# Exploring changes to a minibinder against a PIN domain protein

The target is a bacterial PIN domain-containing protein.

Target sequence: MCSLQRPLDTKTQIRVAVEAEAILNVISLWEAGQFELVSSQALMFEAEQITPSPRKAYILEALSKADLFLQPNKQIEEQAQVFVNSGIKPLDALHLAFSVEAEANYFCTCDDRFLRRAKEVDTLQTKVVSPLELITELSQ

Starting binder sequence: MALIINEPGSGASRRRRRRLRREYRRAQREYRRLLRRRNSPDYERVRRRLFRRFFGSFFDRLGIDFDDFLRNQ

This is the structural model for those sequences.
Amino acid sequence: MCSLQRPLDTKTQIRVAVEAEAILNVISLWEAGQFELVSSQALMFEAEQITPSPRKAYILEALSKADLFLQPNKQIEEQAQVFVNSGIKPLDALHLAFSVEAEANYFCTCDDRFLRRAKEVDTLQTKVVSPLELITELSQ
Amino acid sequence: MALIINEPGSGASRRRRRRLRREYRRAQREYRRLLRRRNSPDYERVRRRLFRRFFGSFFDRLGIDFDDFLRNQ
């Protein structure tokens, strides 16, 4: 998870800045028409927690204009429970469950721990990727 | 934070995507109505109440205190 809100040590601050830049680069590729973006109530909620900044405004605008916007349902909550049982944090499990319900091609996260765990569970048609892996996939 | 991505012309079926787009329009209108009030003193309380309405039962089943969850975000 990219975070701009916490006071962090220098090493962590560098990692957070790199991750934030990667997310912004993916959004810019979406604006250029490279793919469709899917949003949800959970993503909007998480984005609102970002420290007020031009980056927050950009991310919120992108998510509000996404090509699809999902609402929760019983199937999504049930799938999220399965992901939680596999050691994935609840909010992340909801995001992953939304992507599976949407039959999304990719679920993209810069959170290395989440990425590692998500690659170990069955996400059906959804491929879990880092921002770099996503760019590589889309370039083919 | 995570992003959910679809390639043009692949992935979900055309019928399923049309259904999801219909749901998107309704949800987007509801979200825009909330955003019009973002400068209201009550905005954060309303936003959190809405999230609790959508996901409170999910967090309850996990045994997670929702207010504790929000404090850790």
């Amino acid at each position: 998870m990219c975070s701009l809100q916490r006071p962090l040590d220098t090493k962590t601050q560098i990692r957070v800045a790199v991750e934030a830049e990667a997310i912004l680069n993916v959004i810019s590729l979406w604006e250029a028409g490279q793919f469709e973006l899917v949003s949800s109530q959970a993503l909007m909620f998480e984005a609102e927690q970002i420290t007020p900044s031009p980056r927050k405004a950009y991310i919120l605008e992108a998510l509000s204009k996404a090509d699809l916007f999902l609402q929760p349902n019983k199937q999504i909550e049930e799938q999220a429970q399965v992901f939680v049982n596999s050691g994935i944090k609840p909010l992340d499990a909801l995001h992953l469950a939304f992507s599976v319900e949407a039959e999304a091609n990719y679920f993209c996260t810069c959170d290395d721990r989440f990425l590692r765990r998500a690659k170990e569970v069955d996400t059906l048609q959804t491929k879990v990727v880092s921002p770099l892996e996503l760019i590589t996939e889309l370039s083919q | 934070m995570a992003l959910i991505i679809n390639e043009p012309g692949s992935g979900a079926s055309r019928r399923r995507r049309r259904r999801l787009r219909r749901e998107y329009r309704r949800a987007q209108r509801e979200y825009r109505r909330l955003l019009r009030r973002r400068n209201s003193p009550d905005y954060e309380r309303v936003r959190r109440r809405l999230f609790r309405r959508f996901f409170g039962s999910f967090f309850d089943r996990l045994g997670i205190d929702f207010d504790d969850f929000l404090r850790n975000q």

All structures and binding outcomes described here are computed predictions, not measurements.

## Mutant 1

Do the binder changes p.Ala2Ser and p.Phe54Tyr help or harm predicted binding?

Result: Neither, really, so the starting design remains the baseline, the best design so far. Binder Ser2 rests against target Phe107 as alanine does, and binder Tyr54 keeps phenylalanine's contacts with target Gln41 and Pro72. Each change adds only a hydroxyl group.

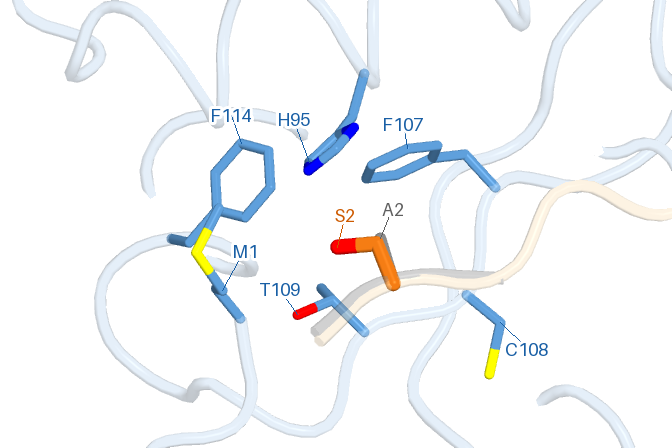
The p.Ala2Ser change, with the old side chain in gray, the new one in orange, and target residues including His95, Phe107 and Cys108 in blue. In every panel, a dashed line is a polar contact in that particular model; a bond that most other predictions lack is treated as absent in the text.

## Mutant 2

Is p.Phe54Tyr alone a gain or a loss for predicted binding?

Result: Seemingly a wash, and the baseline stays. Either ring lies against target Gln41 and Pro72, suggesting that this site has room for a hydroxyl but gains little from it.

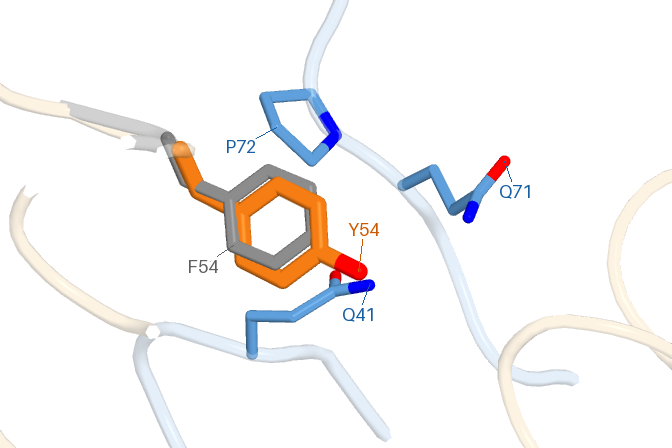
The p.Phe54Tyr change with target Gln41, Gln71 and Pro72.

## Mutant 3

Does combining p.Ala2Ser with p.Arg17Lys favor or disfavor modelled binding?

Result: It does neither, and the baseline stands. Binder Ser2 keeps the contact with target Phe107 and also reaches His95. Binder Lys17 preserves arginine's salt bridge to target Glu36, so either positive side chain appears to serve.

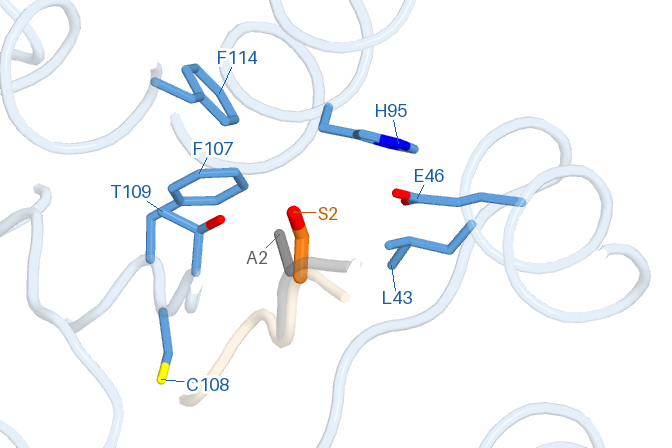
The p.Ala2Ser change with target residues including Glu46, His95 and Phe107.

## Mutant 4

Is it true that p.Arg16Met with p.Phe58Ile would leave binding unaffected?

Result: No, predicted binding drops sharply, and neither change is kept. In the baseline, binder Arg16 forms salt bridges with target Glu101 and Glu103, while binder Phe58 nestles among target Glu77, Ala80, Pro90 and Leu94. The mutant cannot be placed reliably on the target, so its contacts are unknown. Losing both a charge and a large ring is a plausible cause.

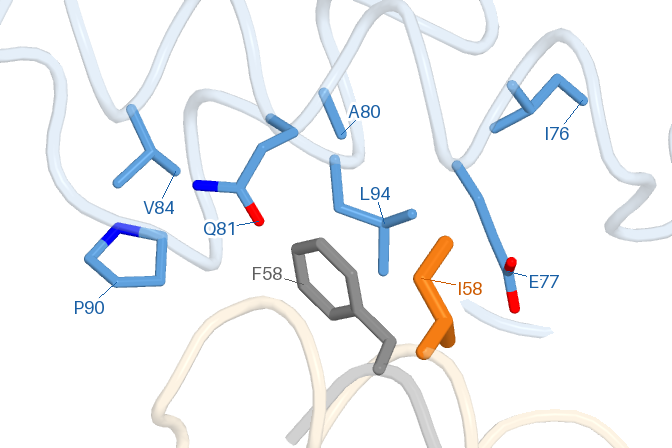
The p.Phe58Ile change with target residues including Glu77, Ala80, Pro90 and Leu94.

## Mutant 5

Is p.Leu35Phe with p.Arg47Lys an improvement or a regression in predicted binding?

Result: A regression, so the baseline stays. Arg47, in the binder's second helix, lies against target Phe45 and Glu48 and hydrogen-bonds to Gln49; the shorter lysine only grazes Gln49. Binder residue 35 goes from brushing target Glu48 to resting on Leu60, and binder Tyr43 loses its packing against target Glu48. Thinner contact around that glutamate may be responsible, though neither change is isolated.

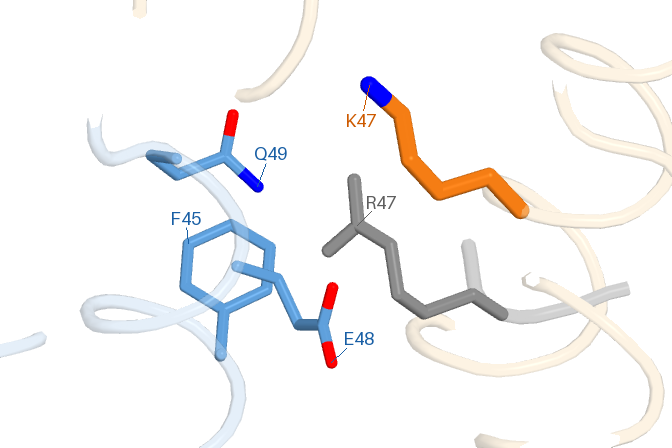
The p.Arg47Lys change with target Phe45, Glu48 and Gln49.

## Mutant 6

Would adopting p.Tyr24Ile and p.Ser57Asp improve on the baseline?

Result: No, this is a predicted setback and is not kept. Binder Tyr24 hydrogen-bonds to the target backbone at Ser64 and Ala66 and lies against Ala66, Leu68 and Phe69. Isoleucine, with no polar side-chain group, retains only target Leu68. Binder Asp57 loses serine's faint contact with target Glu77, perhaps through charge repulsion. Either change could contribute.

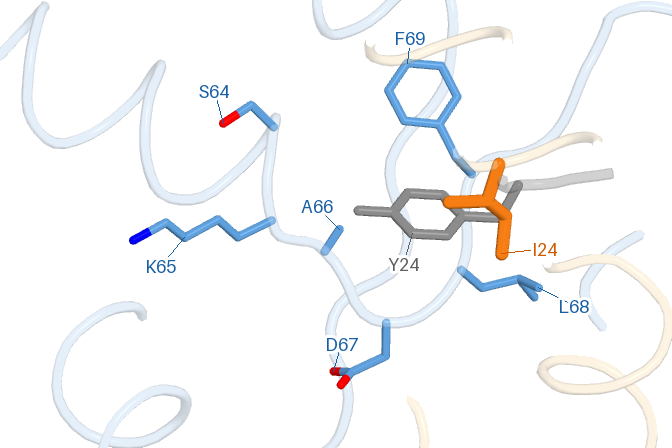
The p.Tyr24Ile change with target residues Ser64 through Phe69.

## Mutant 7

Put plainly, does p.Tyr31Gln help or harm predicted binding?

Result: It helps, and this mutant becomes the baseline. In the binder's first helix, Tyr31 touches target Met44 and hydrogen-bonds to Glu48. Glutamine gives up that bond, keeps target Met44 and adds Phe69. A slimmer, flexible side chain may fit better between them, although the contacts alone do not clearly explain the gain.

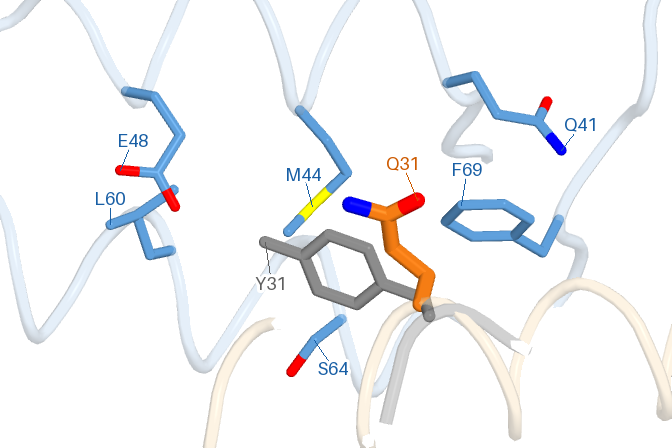
The p.Tyr31Gln change with target residues including Met44, Glu48 and Phe69.

## Mutant 8

Is p.Arg21Glu with p.Leu62Tyr a gain or a loss for modelled binding?

Result: A loss, leaving the baseline unchanged. Binder Arg21 forms a salt bridge with target Glu36 and hydrogen-bonds to the backbone of Asp67. Glutamate makes neither bond and brings negative charge to an acidic patch. Binder Tyr62 keeps leucine's contact with target Val84 but trades Pro90 for Gln81. The reversed charge, the bulkier ring or both may be at fault.

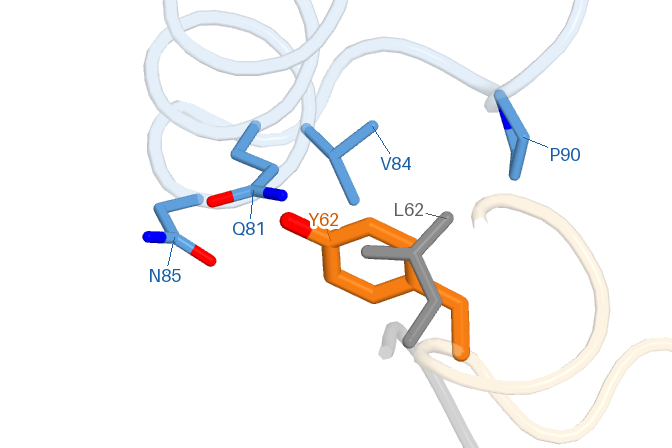
The p.Leu62Tyr change with target Gln81, Val84, Asn85 and Pro90.

## Mutant 9

Does p.Leu35Ala favor or disfavor binding to the target?

Result: It disfavors predicted binding, so leucine stays. In the current baseline, binder Leu35 sits against target Leu60, whereas alanine makes no lasting contact. A methyl group is probably too short to reach this hydrophobic spot, and a new salt bridge between binder Arg38 and target Glu48 does not appear to compensate.

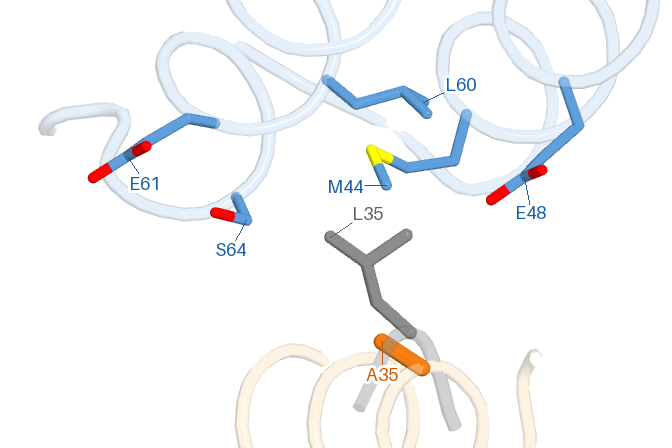
The p.Leu35Ala change with target residues including Met44, Glu48 and Leu60.

## Mutant 10

Is it true that p.Arg16Ile would leave binding unaffected?

Result: No, computed binding drops, and the baseline holds. Binder Arg16 forms salt bridges with target Glu101 and Glu103 and hydrogen-bonds to the Glu101 backbone; isoleucine merely brushes both. Binder Arg19 picks up a bridge to target Glu101, apparently without making up the difference. This acidic pair seems to need a long, positive partner at position 16.

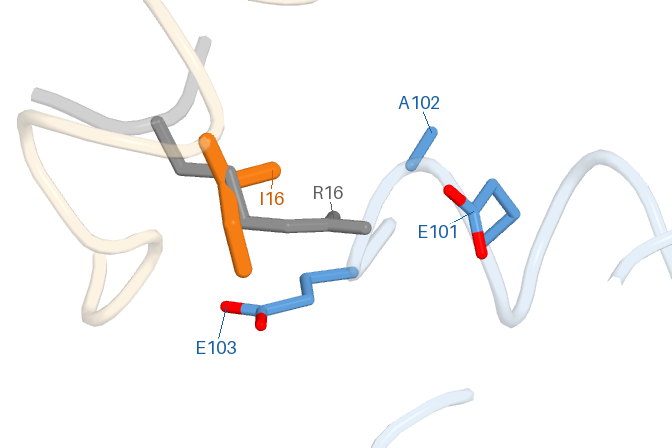
The p.Arg16Ile change with target Glu101, Ala102 and Glu103.

## Mutant 11

In predicted binding, is p.Tyr24Val with p.Arg32Gln an improvement or a regression?

Result: A regression, and both changes are dropped. Binder Tyr24 now lies along target Phe69, Leu70 and Gln71, of which valine reaches only Phe69. Binder Gln32 hydrogen-bonds to the backbone of target Ser64 but lacks arginine's salt bridge to Glu61. As in mutant 6, a hydrophobic side chain branched near the backbone may suit position 24 poorly, though neither mutant isolates that effect.

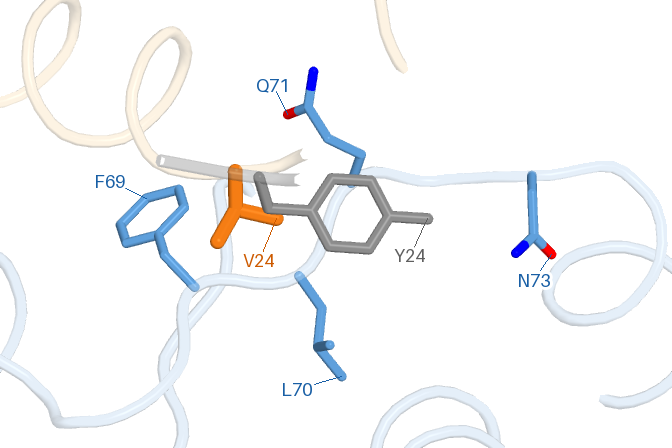
The p.Tyr24Val change with target Phe69, Leu70, Gln71 and Asn73.

## Mutant 12

Would adopting p.Phe54Tyr and p.Phe55Leu improve on the baseline?

Result: Yes, predicted binding improves, and both changes enter the baseline. Binder Tyr54 keeps target Gln41 and trades Pro72 for Gln71. Binder Leu55 retains target Gln41 and Ala42 but leaves Pro72, Leu94 and Phe98 for Phe45. Nearby, binder Phe51 gains target Met44 and Glu48, so the smaller leucine may let the second helix settle differently. The tyrosine alone is neutral in mutant 2, which points toward leucine or the combination, but that comparison uses an earlier baseline.

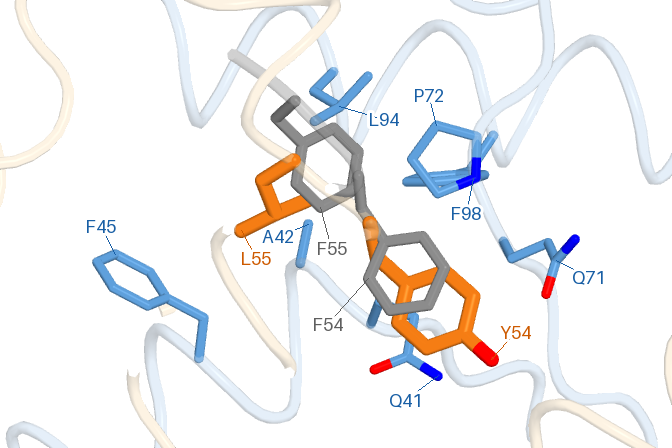
The p.Phe55Leu and p.Phe54Tyr changes with target residues including Gln41, Ala42, Phe45 and Gln71.

## Mutant 13

Do p.Tyr24Asn and p.Leu70Gln together help or harm predicted binding?

Result: They help, and both are carried forward. Binder Asn24 keeps the packing against target Phe69 and Leu70, and replaces tyrosine's hydrogen bond to target Asn73 with bonds to the backbone and side chain of Gln71. In the binder's third helix, Gln70 touches target Phe45 as leucine does. Asparagine's amide, both a donor and an acceptor, offers a plausible explanation, but the credit belongs to the pair.

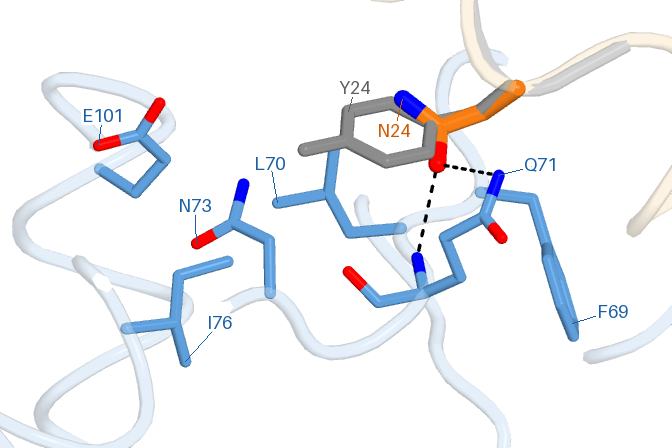
The p.Tyr24Asn change with target residues including Phe69, Leu70, Gln71 and Asn73.

## Mutant 14

Is p.Leu35Thr with p.Phe59Ser a gain or a loss for computed binding?

Result: A loss, so the baseline stays. Binder Thr35 keeps target Leu60 and adds Glu61 and Ser64, while binder Ser59 loses phenylalanine's contact with target Pro90. Binder Phe51 also parts from target Gln41 and Met44. Replacing two hydrophobic side chains with small polar ones may bury less nonpolar surface, despite threonine's extra neighbors.

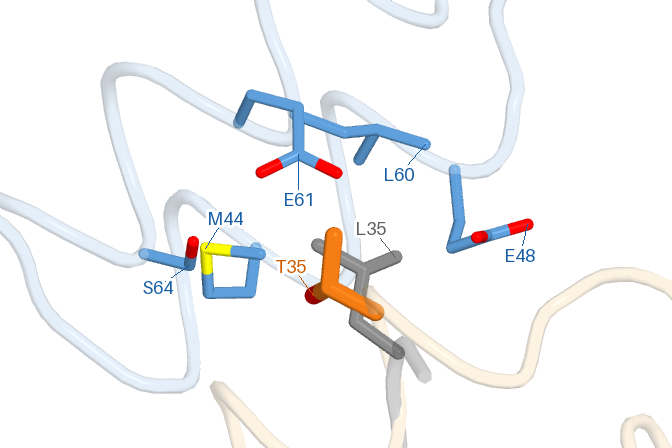
The p.Leu35Thr change with target residues including Leu60, Glu61 and Ser64.

## Mutant 15

Does p.Asn6Gln favor or disfavor predicted binding?

Result: It does neither, and asparagine stays. On the binder's strand, both residues pair backbone to backbone with target Glu36 and touch Ala104. The longer glutamine moves the side-chain hydrogen bond from the backbone of target Asn105 to that of Ala102, apparently an even trade.

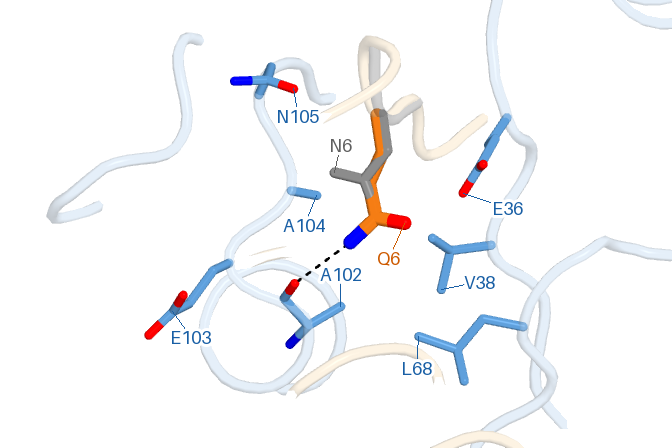
The p.Asn6Gln change with target residues including Glu36, Ala102, Ala104 and Asn105.

## Mutant 16

Is it true that p.Arg32Thr would leave binding unaffected?

Result: Yes, predicted binding is essentially unaffected, and the baseline stands. Here binder Arg32 leans on target Ser64 and Lys65 without its earlier salt bridge, and threonine only skims Ser64. That packing seems to contribute little.

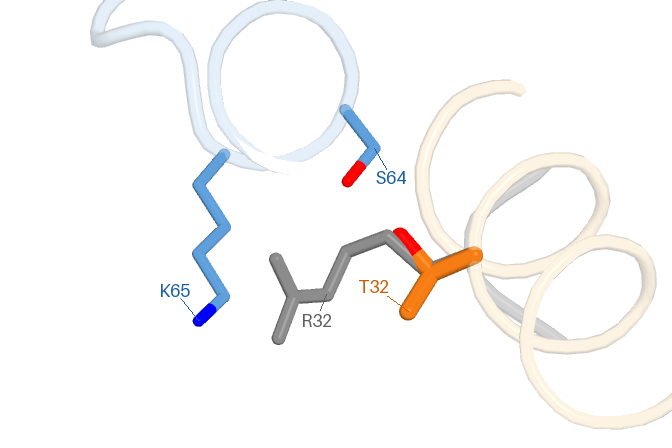
The p.Arg32Thr change with target Ser64 and Lys65.

## Which design is best overall?

Mutant 13 is the best, carrying p.Tyr24Asn, p.Tyr31Gln, p.Phe54Tyr, p.Phe55Leu and p.Leu70Gln. It is predicted to bind far better than the starting design, and its interface is modelled with confidence.

Final binder sequence: MALIINEPGSGASRRRRRRLRRENRRAQREQRRLLRRRNSPDYERVRRRLFRRYLGSFFDRLGIDFDDFQRNQ

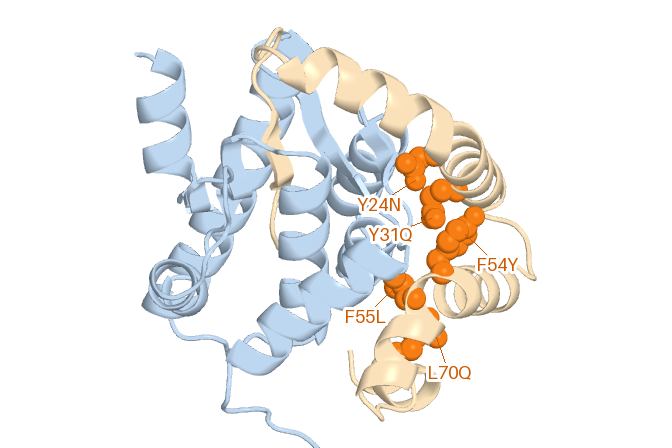
The whole final complex, with the target in pale blue, the binder in pale orange, and side chains that differ from the start as orange spheres.

## What does this target want from a binder?

The best predicted complex has a binder strand paired with the target backbone, with hydrophobic Leu3, Ile4 and Ile5 against the target, though no mutant tests those three. Serine is tolerated at binder position 2 and glutamine at 6.

Along the binder's first helix, the predictions favor positive side chains facing target acids: Arg16 most clearly, arginine or lysine at 17, and possibly Arg21. They also favor binder Gln31 beside target Met44 and Phe69, binder Leu35 against target Leu60, and probably binder Asn24 bonded to target Gln71. Binder position 32 accepts threonine.

In the second helix, the predictions favor binder Tyr54 with Leu55 around target Gln41. Paired changes also suggest keeping binder Arg47 near target Glu48, and hydrophobic binder Phe58, Phe59 and Leu62 around target Pro90.

The predictions argue most directly against isoleucine at binder position 16 and alanine at 35. Less certainly, because these come paired with other changes, they discourage acids at 21 or 57, isoleucine or valine at 24, phenylalanine or threonine at 35, lysine at 47, smaller side chains at 58 or 59, and tyrosine at 62.